The target is a DUF1311 domain-containing protein from Betaproteobacteria.

Target sequence: MRKLLLSLLMLPMISFASDSLDMSNLKCGKLQIYSSTTLQEVQDSCLIRRQYPHTKAIAETKQDFDWIDRFPKLYEVQLFATTPAKNNLVRCDFESQDPKAALVGCR

Starting minibinder sequence: ESEEELFEELKKAKELSEDEQIALFKKVANNSKLSEEERDLLFMAYAAILNEDAENFKEIIAKVKDKLLKEALEELYKKFFQ

The two are predicted to dock like this:
Amino acid sequence: MRKLLLSLLMLPMISFASDSLDMSNLKCGKLQIYSSTTLQEVQDSCLIRRQYPHTKAIAETKQDFDWIDRFPKLYEVQLFATTPAKNNLVRCDFESQDPKAALVGCR
Amino acid sequence: ESEEELFEELKKAKELSEDEQIALFKKVANNSKLSEEERDLLFMAYAAILNEDAENFKEIIAKVKDKLLKEALEELYKKFFQ
């Protein structure tokens, strides 16, 4: 009974944890990614799969919509990083395409 | 620089610094005729090197269809993991 209830509560927590990487272990090349990391630092130090404006047309999750509402010029970079994820593919969003744009979050 | 020369440079990546390795992998990806899938496999292979994940690296090699890229990655496997 308790584990079943915890499992039901964990569906939102699993999604939330999936949307919120452990930043203490996220590296791309020699770059440790912090909340203060800029887009330019990622573009200089990381192997990037794709990058693009992260708009409502491609948004999938509640977090995507929440981020887009706060940052209308949201810009996403898919990067290959050291991480517990099997393919090492991480998506990091920045406030805009500006080189000095601050990190919003990774997942 | 020909694609064959790029893959020969790739075989020597362990001799480079991490910054130089990243630049080389970008150079290979941008100047070769690899498919989108093979470009992804190339970058996943470098991530596997950084994670010291030999098993994942071998799985990546098995998926590569380009013969010259596969040979280059097999050489990298020997140098980084053996």
């Amino acid at each position: 009974m308790r584990k079943l209830l915890l499992s039901l509560l964990m569906l939102p927590m699993i999604s939330f944890a999936s949307d919120s990487l452990d930043m203490s272990n996220l590296k791309c090349g020699k770059l440790q990614i912090y909340s203060s990391t800029t887009l330019q630092e990622v573009q200089d130090s990381c192997l990037i799969r794709r990058q693009y404006p992260h708009t409502k047309a491609i948004a999938e999750t509640k977090q995507d919509f929440d981020w887009i509402d706060r940052f209308p010029k949201l810009y996403e970079v898919q990067l290959f990083a050291t991480t517990p994820a099997k393919n090492n593919l991480v998506r990091c969003d920045f406030e805009s395409q500006d080189p000095k744009a601050a990190l919003v979050g990774c997942r | 620089e020909s694609e064959e020369e790029l893959f020969e440079e790739l075989k020597k990546a362990k001799e480079l610094s991490e910054d130089e390795q990243i630049a080389l992998f970008k150079k290979v990806a941008n100047n070769s005729k690899l498919s989108e899938e093979e470009r992804d496999l190339l970058f996943m292979a470098y991530a596997a090197i950084l994670n010291e994940d030999a098993e994942n690296f071998k799985e990546i090699i098995a998926k590569v269809k380009d013969k010259l890229l596969k040979e280059a990655l097999e050489e990298l496997y020997k140098k980084f993991f053996q």

All structures here are computed, so every effect on binding is a prediction rather than a measurement.

The first candidate is I22→V/F43→Y. Binder I22, in helix 2, rests on target L47, and F43, in helix 3, lies against target L47 and F80. Predicted binding is much stronger, and this becomes the baseline. V22 and Y43 keep the same partners, while binder D40 and A47 gain contact with target F80, L50 reaches target G29, and R39 loses its hydrogen bond to the backbone of target R49. The pair may let the helices settle more snugly on this hydrophobic patch, though neither substitution can be credited alone.

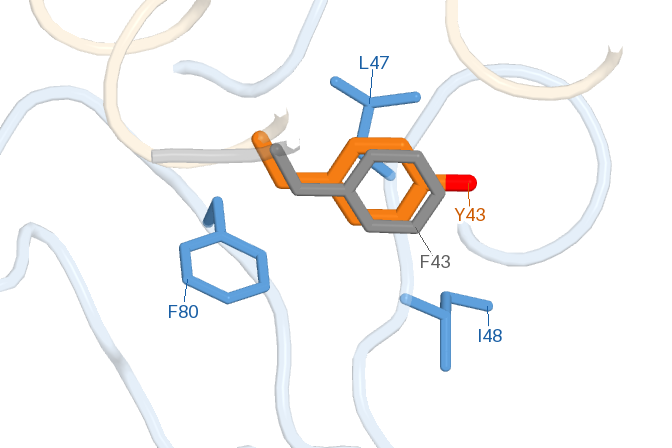
F43→Y beside target L47, I48 and F80, with the old side chain gray, the new one orange and target residues blue. Here and below, any dashes link polar atoms that lie close in one sampled model; the text goes by what most predictions agree on, which may be fewer bonds.

D40→E lengthens a helix 3 side chain that forms a salt bridge with target R49 and packs against both R49 and F80. It is predicted to destabilize the complex severely. The model no longer places the binder with confidence. Since the charge is preserved, the extra methylene probably spoils a close fit.

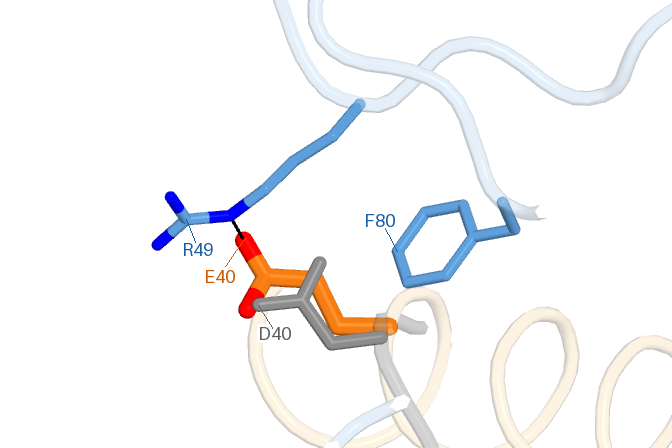
D40→E with target R49 and F80.

Binder L50, in helix 3, sits against target loop residues C28 and G29. With L50→I, predicted binding is weaker. I50 touches target T82 instead. Isoleucine branches closer to the backbone, which may leave it the wrong shape to reach the loop.

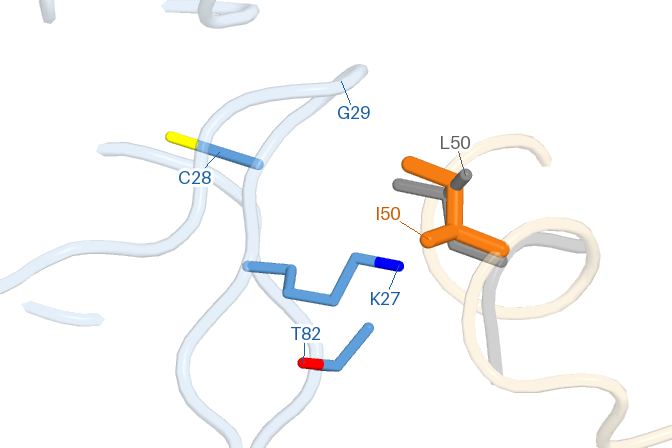
L50→I with target K27, C28, G29 and T82.

Y46→F/A47→L alters neighbors in helix 3: Y46 contacts target L47, and A47 contacts target F80 and N88. The pair is predicted to destabilize the complex greatly. F46 stays on target L47, and the new leucine meets target F80, A81, T82 and N87. Binder E18 gains a hydrogen bond to the target K30 backbone, but F25 leaves target L47, L50 leaves G29, and N56 loses its bond to the K86 backbone. The bulkier leucine may wedge the surfaces apart, although the missing hydroxyl could also matter.

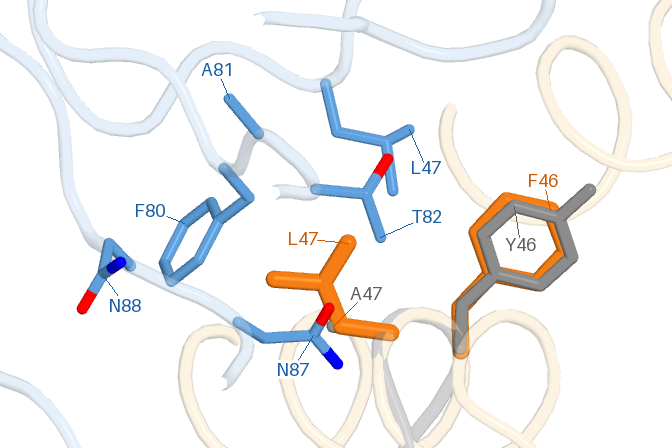
A47→L and Y46→F with target L47, F80, A81, T82, N87 and N88, the old binder overlaid on the new pose.

Next is Y46→H/N56→Q. Binder Y46 leans on target L47, while N56, in helix 4, hydrogen-bonds to target N88 and the K86 backbone. Predicted binding is far weaker. H46 still touches L47, but Q56 keeps only the N88 bond. Binder M44 and A47 lose target N87 and F80, respectively, as D40 and M44 pick up target I14 and K63 meets target M13. The longer amide may fit the loop poorly, or the smaller, more polar ring may cover L47 less well.

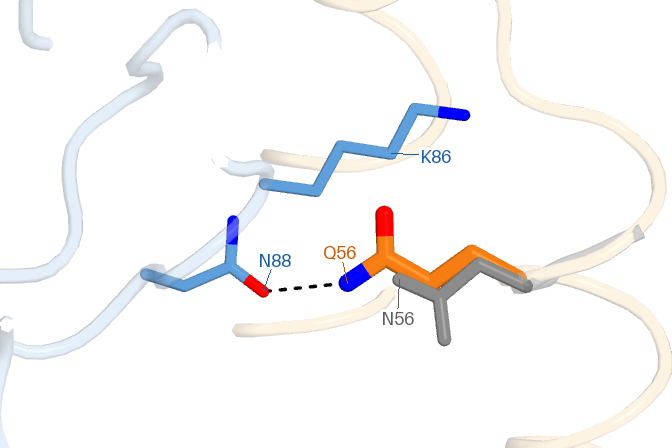
N56→Q with target K86 and N88, the old binder overlaid on the new pose.

Y43→L removes the binder ring that spans target L47 and F80. The result is much weaker predicted binding. No reliable pose emerges, suggesting that hydrophobicity is not enough here and that the broad aromatic face matters.

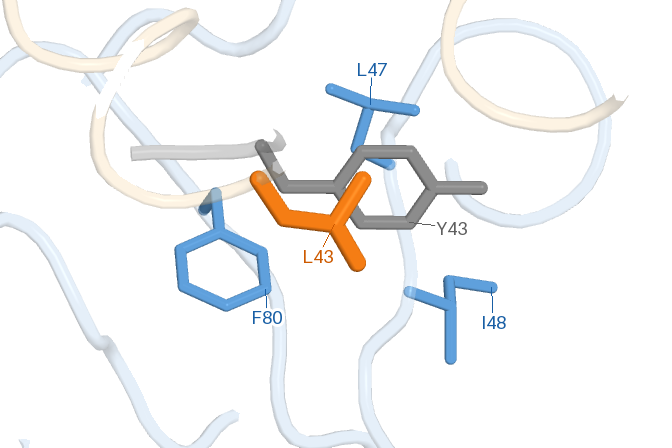
Y43→L with target L47, I48 and F80.

E36→D/D40→L changes the helix 3 acids that pair with target R50 and R49, respectively. Together they are predicted to destabilize the complex sharply. The binder's placement becomes uncertain. Leucine cannot form a salt bridge and the shorter aspartate may fall short of R50, so either could be responsible.

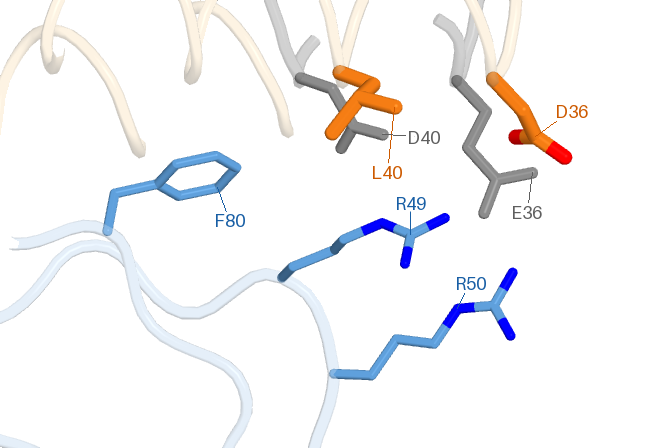
D40→L and E36→D with target R49, R50 and F80.

In E18→L/R39→K, binder E18 of helix 2 packs against target K30, whereas R39 of helix 3 only grazes target I48 and R49. Predicted binding is essentially unchanged, and the baseline stays. L18 still lies on K30, K39 has no persistent partner, and binder L50 loses target G29. Neither the acid at 18 nor the arginine at 39 seems essential, though opposing effects could cancel.

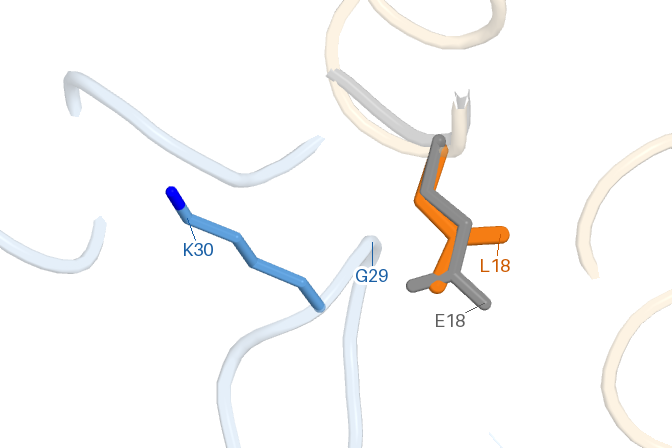
E18→L with target G29 and K30.

E18→Y puts an aromatic ring at the same binder position, against target K30. This time predicted binding is far weaker. The model finds no dependable arrangement of the two chains, perhaps because the ring is too large for the space beside this loop.

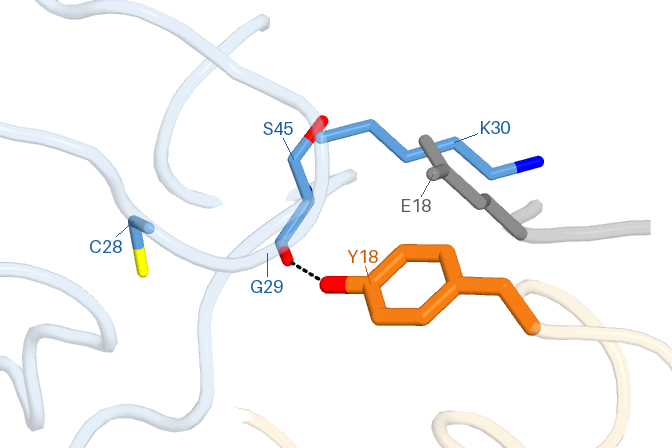
E18→Y with target C28, G29, K30 and S45.

D40→G/L50→Q removes the binder side chain that engages target R49 and F80, and makes the one on target C28 and G29 polar. A large destabilization of the complex is predicted. The pose is unresolved. Glycine gives up the salt bridge and may loosen helix 3, while glutamine offers less hydrophobic surface, and their shares cannot be separated.

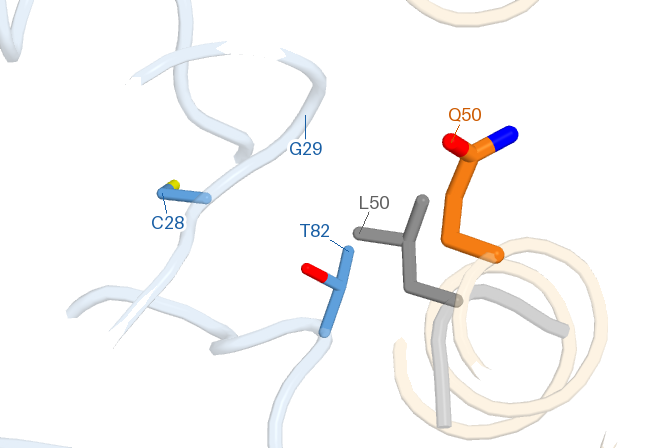
L50→Q with target C28, G29 and T82.

E18→V replaces the binder glutamate on target K30 with a short, branched side chain. Predicted binding is stronger, and the substitution joins the baseline. V18 contacts both target G29 and K30, and binder Y43 now also reaches target I48. Given the leucine and tyrosine results, a compact nonpolar group seems to nest best against this loop.

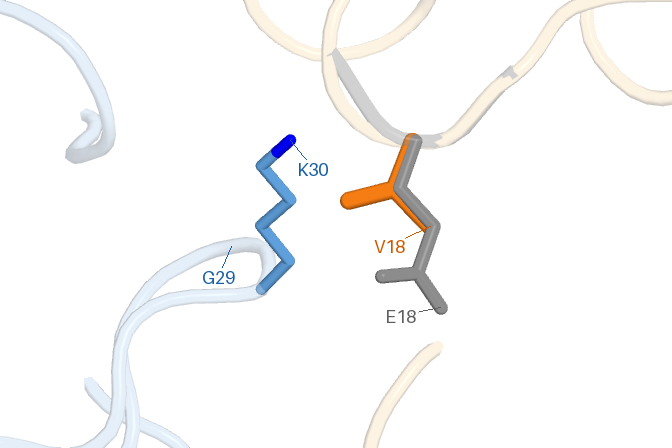
E18→V with target G29 and K30, the old binder overlaid on the new pose.

F25→L/D40→F follows. Binder F25, in helix 2, rests on target L47, and D40 now touches target I14 as well as F80 and its salt-bridge partner R49. The candidate is predicted to destabilize the complex substantially. L25 retains L47 and F40 lies on R49 and F80, but the salt bridge is gone and the binder shifts. Binder Y43 loses target I48, L50 loses G29, and N51 loses a hydrogen bond to the T83 backbone. A ring probably cannot replace the small acid, though the reduced bulk at 25 may contribute.

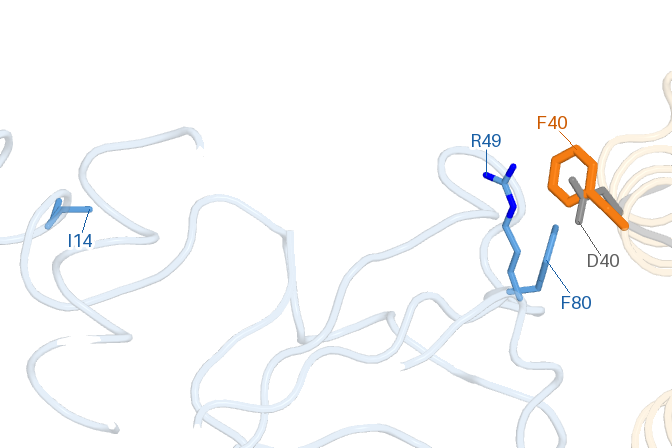
D40→F with target I14, R49 and F80.

Binder M44 packs against target I14 and F80 from helix 3. M44→P gives far weaker predicted binding. No trustworthy complex is obtained. Proline lacks a backbone NH and likely distorts the helix that carries much of the interface, besides removing methionine's reach.

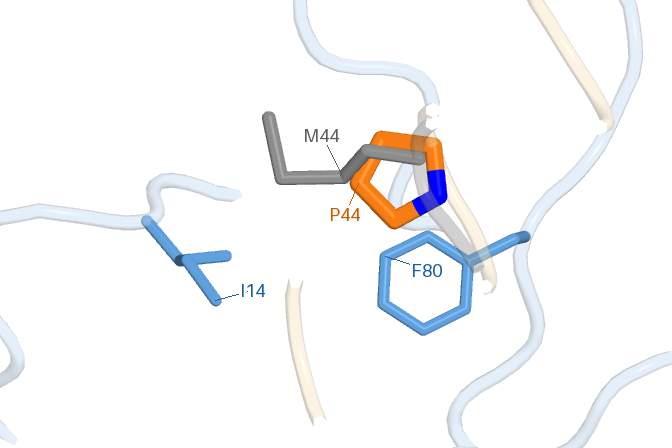
M44→P with target I14 and F80, the variant overlaid on the earlier design's pose.

F25→G/Y43→L replaces binder rings that both touch target L47, with Y43 also covering I48 and F80. Predicted binding is much weaker. G25 hardly reaches L47, and L43 contacts target L47, R49 and F80. Binder D40 loses target F80, A47 loses N88, and L50 loses G29. Thinner cover over L47 is a plausible cause, consistent with Y43→L alone, though the contacts do not explain why only this pair keeps a defined pose.

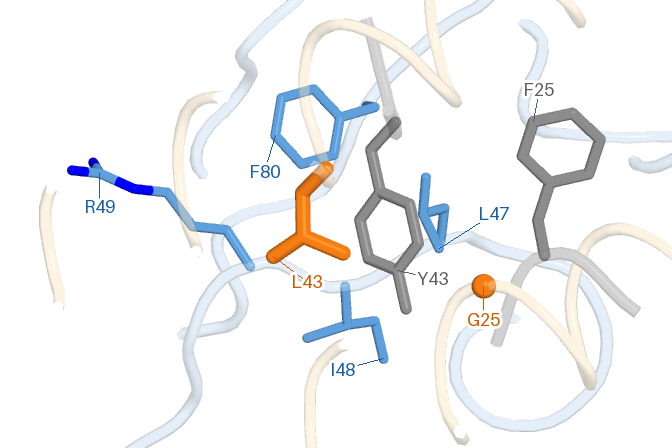
Y43→L and F25→G with target L47, I48, R49 and F80.

K26→R/A45→S changes helices 2 and 3. Binder K26 hydrogen-bonds to the backbone of target Q43 and C46 and touches L47, while A45 has no lasting target contact. The pair is predicted to stabilize the complex and becomes the baseline. R26 gives up the L47 contact but bonds to the backbone of Q43, D44 and C46, and S45 remains without a partner. Arginine's guanidinium group suits a cluster of backbone carbonyls and is the likelier cause, although it is not tested alone.

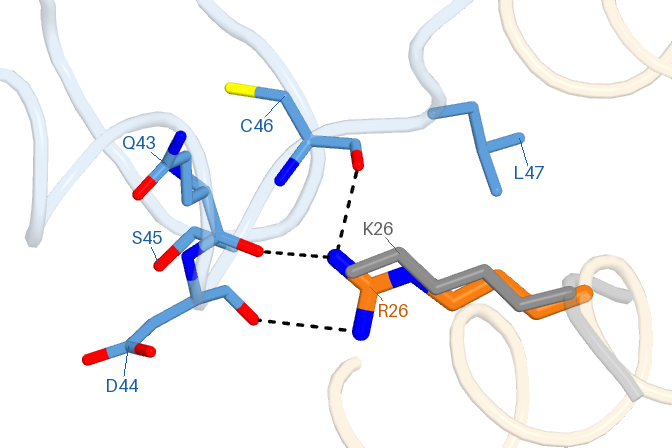
K26→R with target Q43, D44, S45, C46 and L47.

D40→P places proline at the binder position that contacts target F80 and pairs with R49. It is predicted to destabilize the complex heavily. The binder has no well-defined position, probably because the salt bridge is lost and helix 3 is strained.

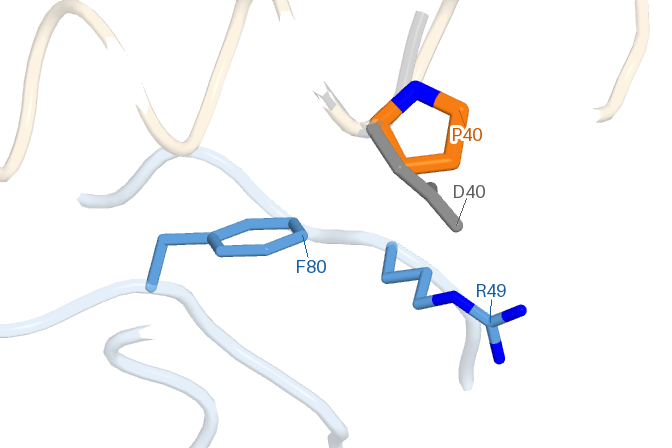
D40→P with target R49 and F80, the variant overlaid on the earlier design's pose.

The best design carries E18→V/I22→V/K26→R/F43→Y/A45→S. Its predicted binding is much stronger than that of the starting design, and its interface is modeled with confidence.

Final sequence: ESEEELFEELKKAKELSVDEQVALFRKVANNSKLSEEERDLLYMSYAAILNEDAENFKEIIAKVKDKLLKEALEELYKKFFQ

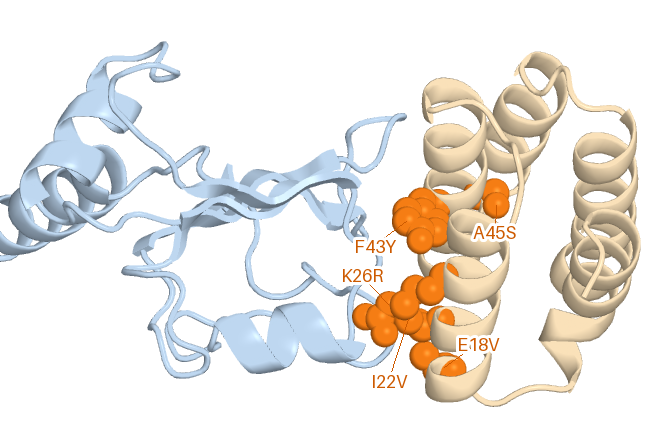
The whole final complex, with the target pale blue, the binder pale orange and side chains that differ from the start as orange spheres.

The predictions favor a binder that covers target L47 and F80 with an aromatic residue at 43, supported by V22, F25, M44, Y46 and a small A47. Against the target's C28–K30 loop, they favor compact valine at 18 and leucine at 50, with binder D19 forming a salt bridge to K30. Around this packing, the preferred polar groups are aspartate at 40 for target R49, glutamate at 36 for R50, arginine at 26 for the backbone of Q43, D44 and C46, and asparagines at 51 and 56 for the T82–N88 loop. Several of these preferences rest only on paired substitutions or modeled contacts. The predictions argue most clearly against replacing D40, even with glutamate, and against leucine at 43, tyrosine at 18, isoleucine at 50 and proline within helix 3.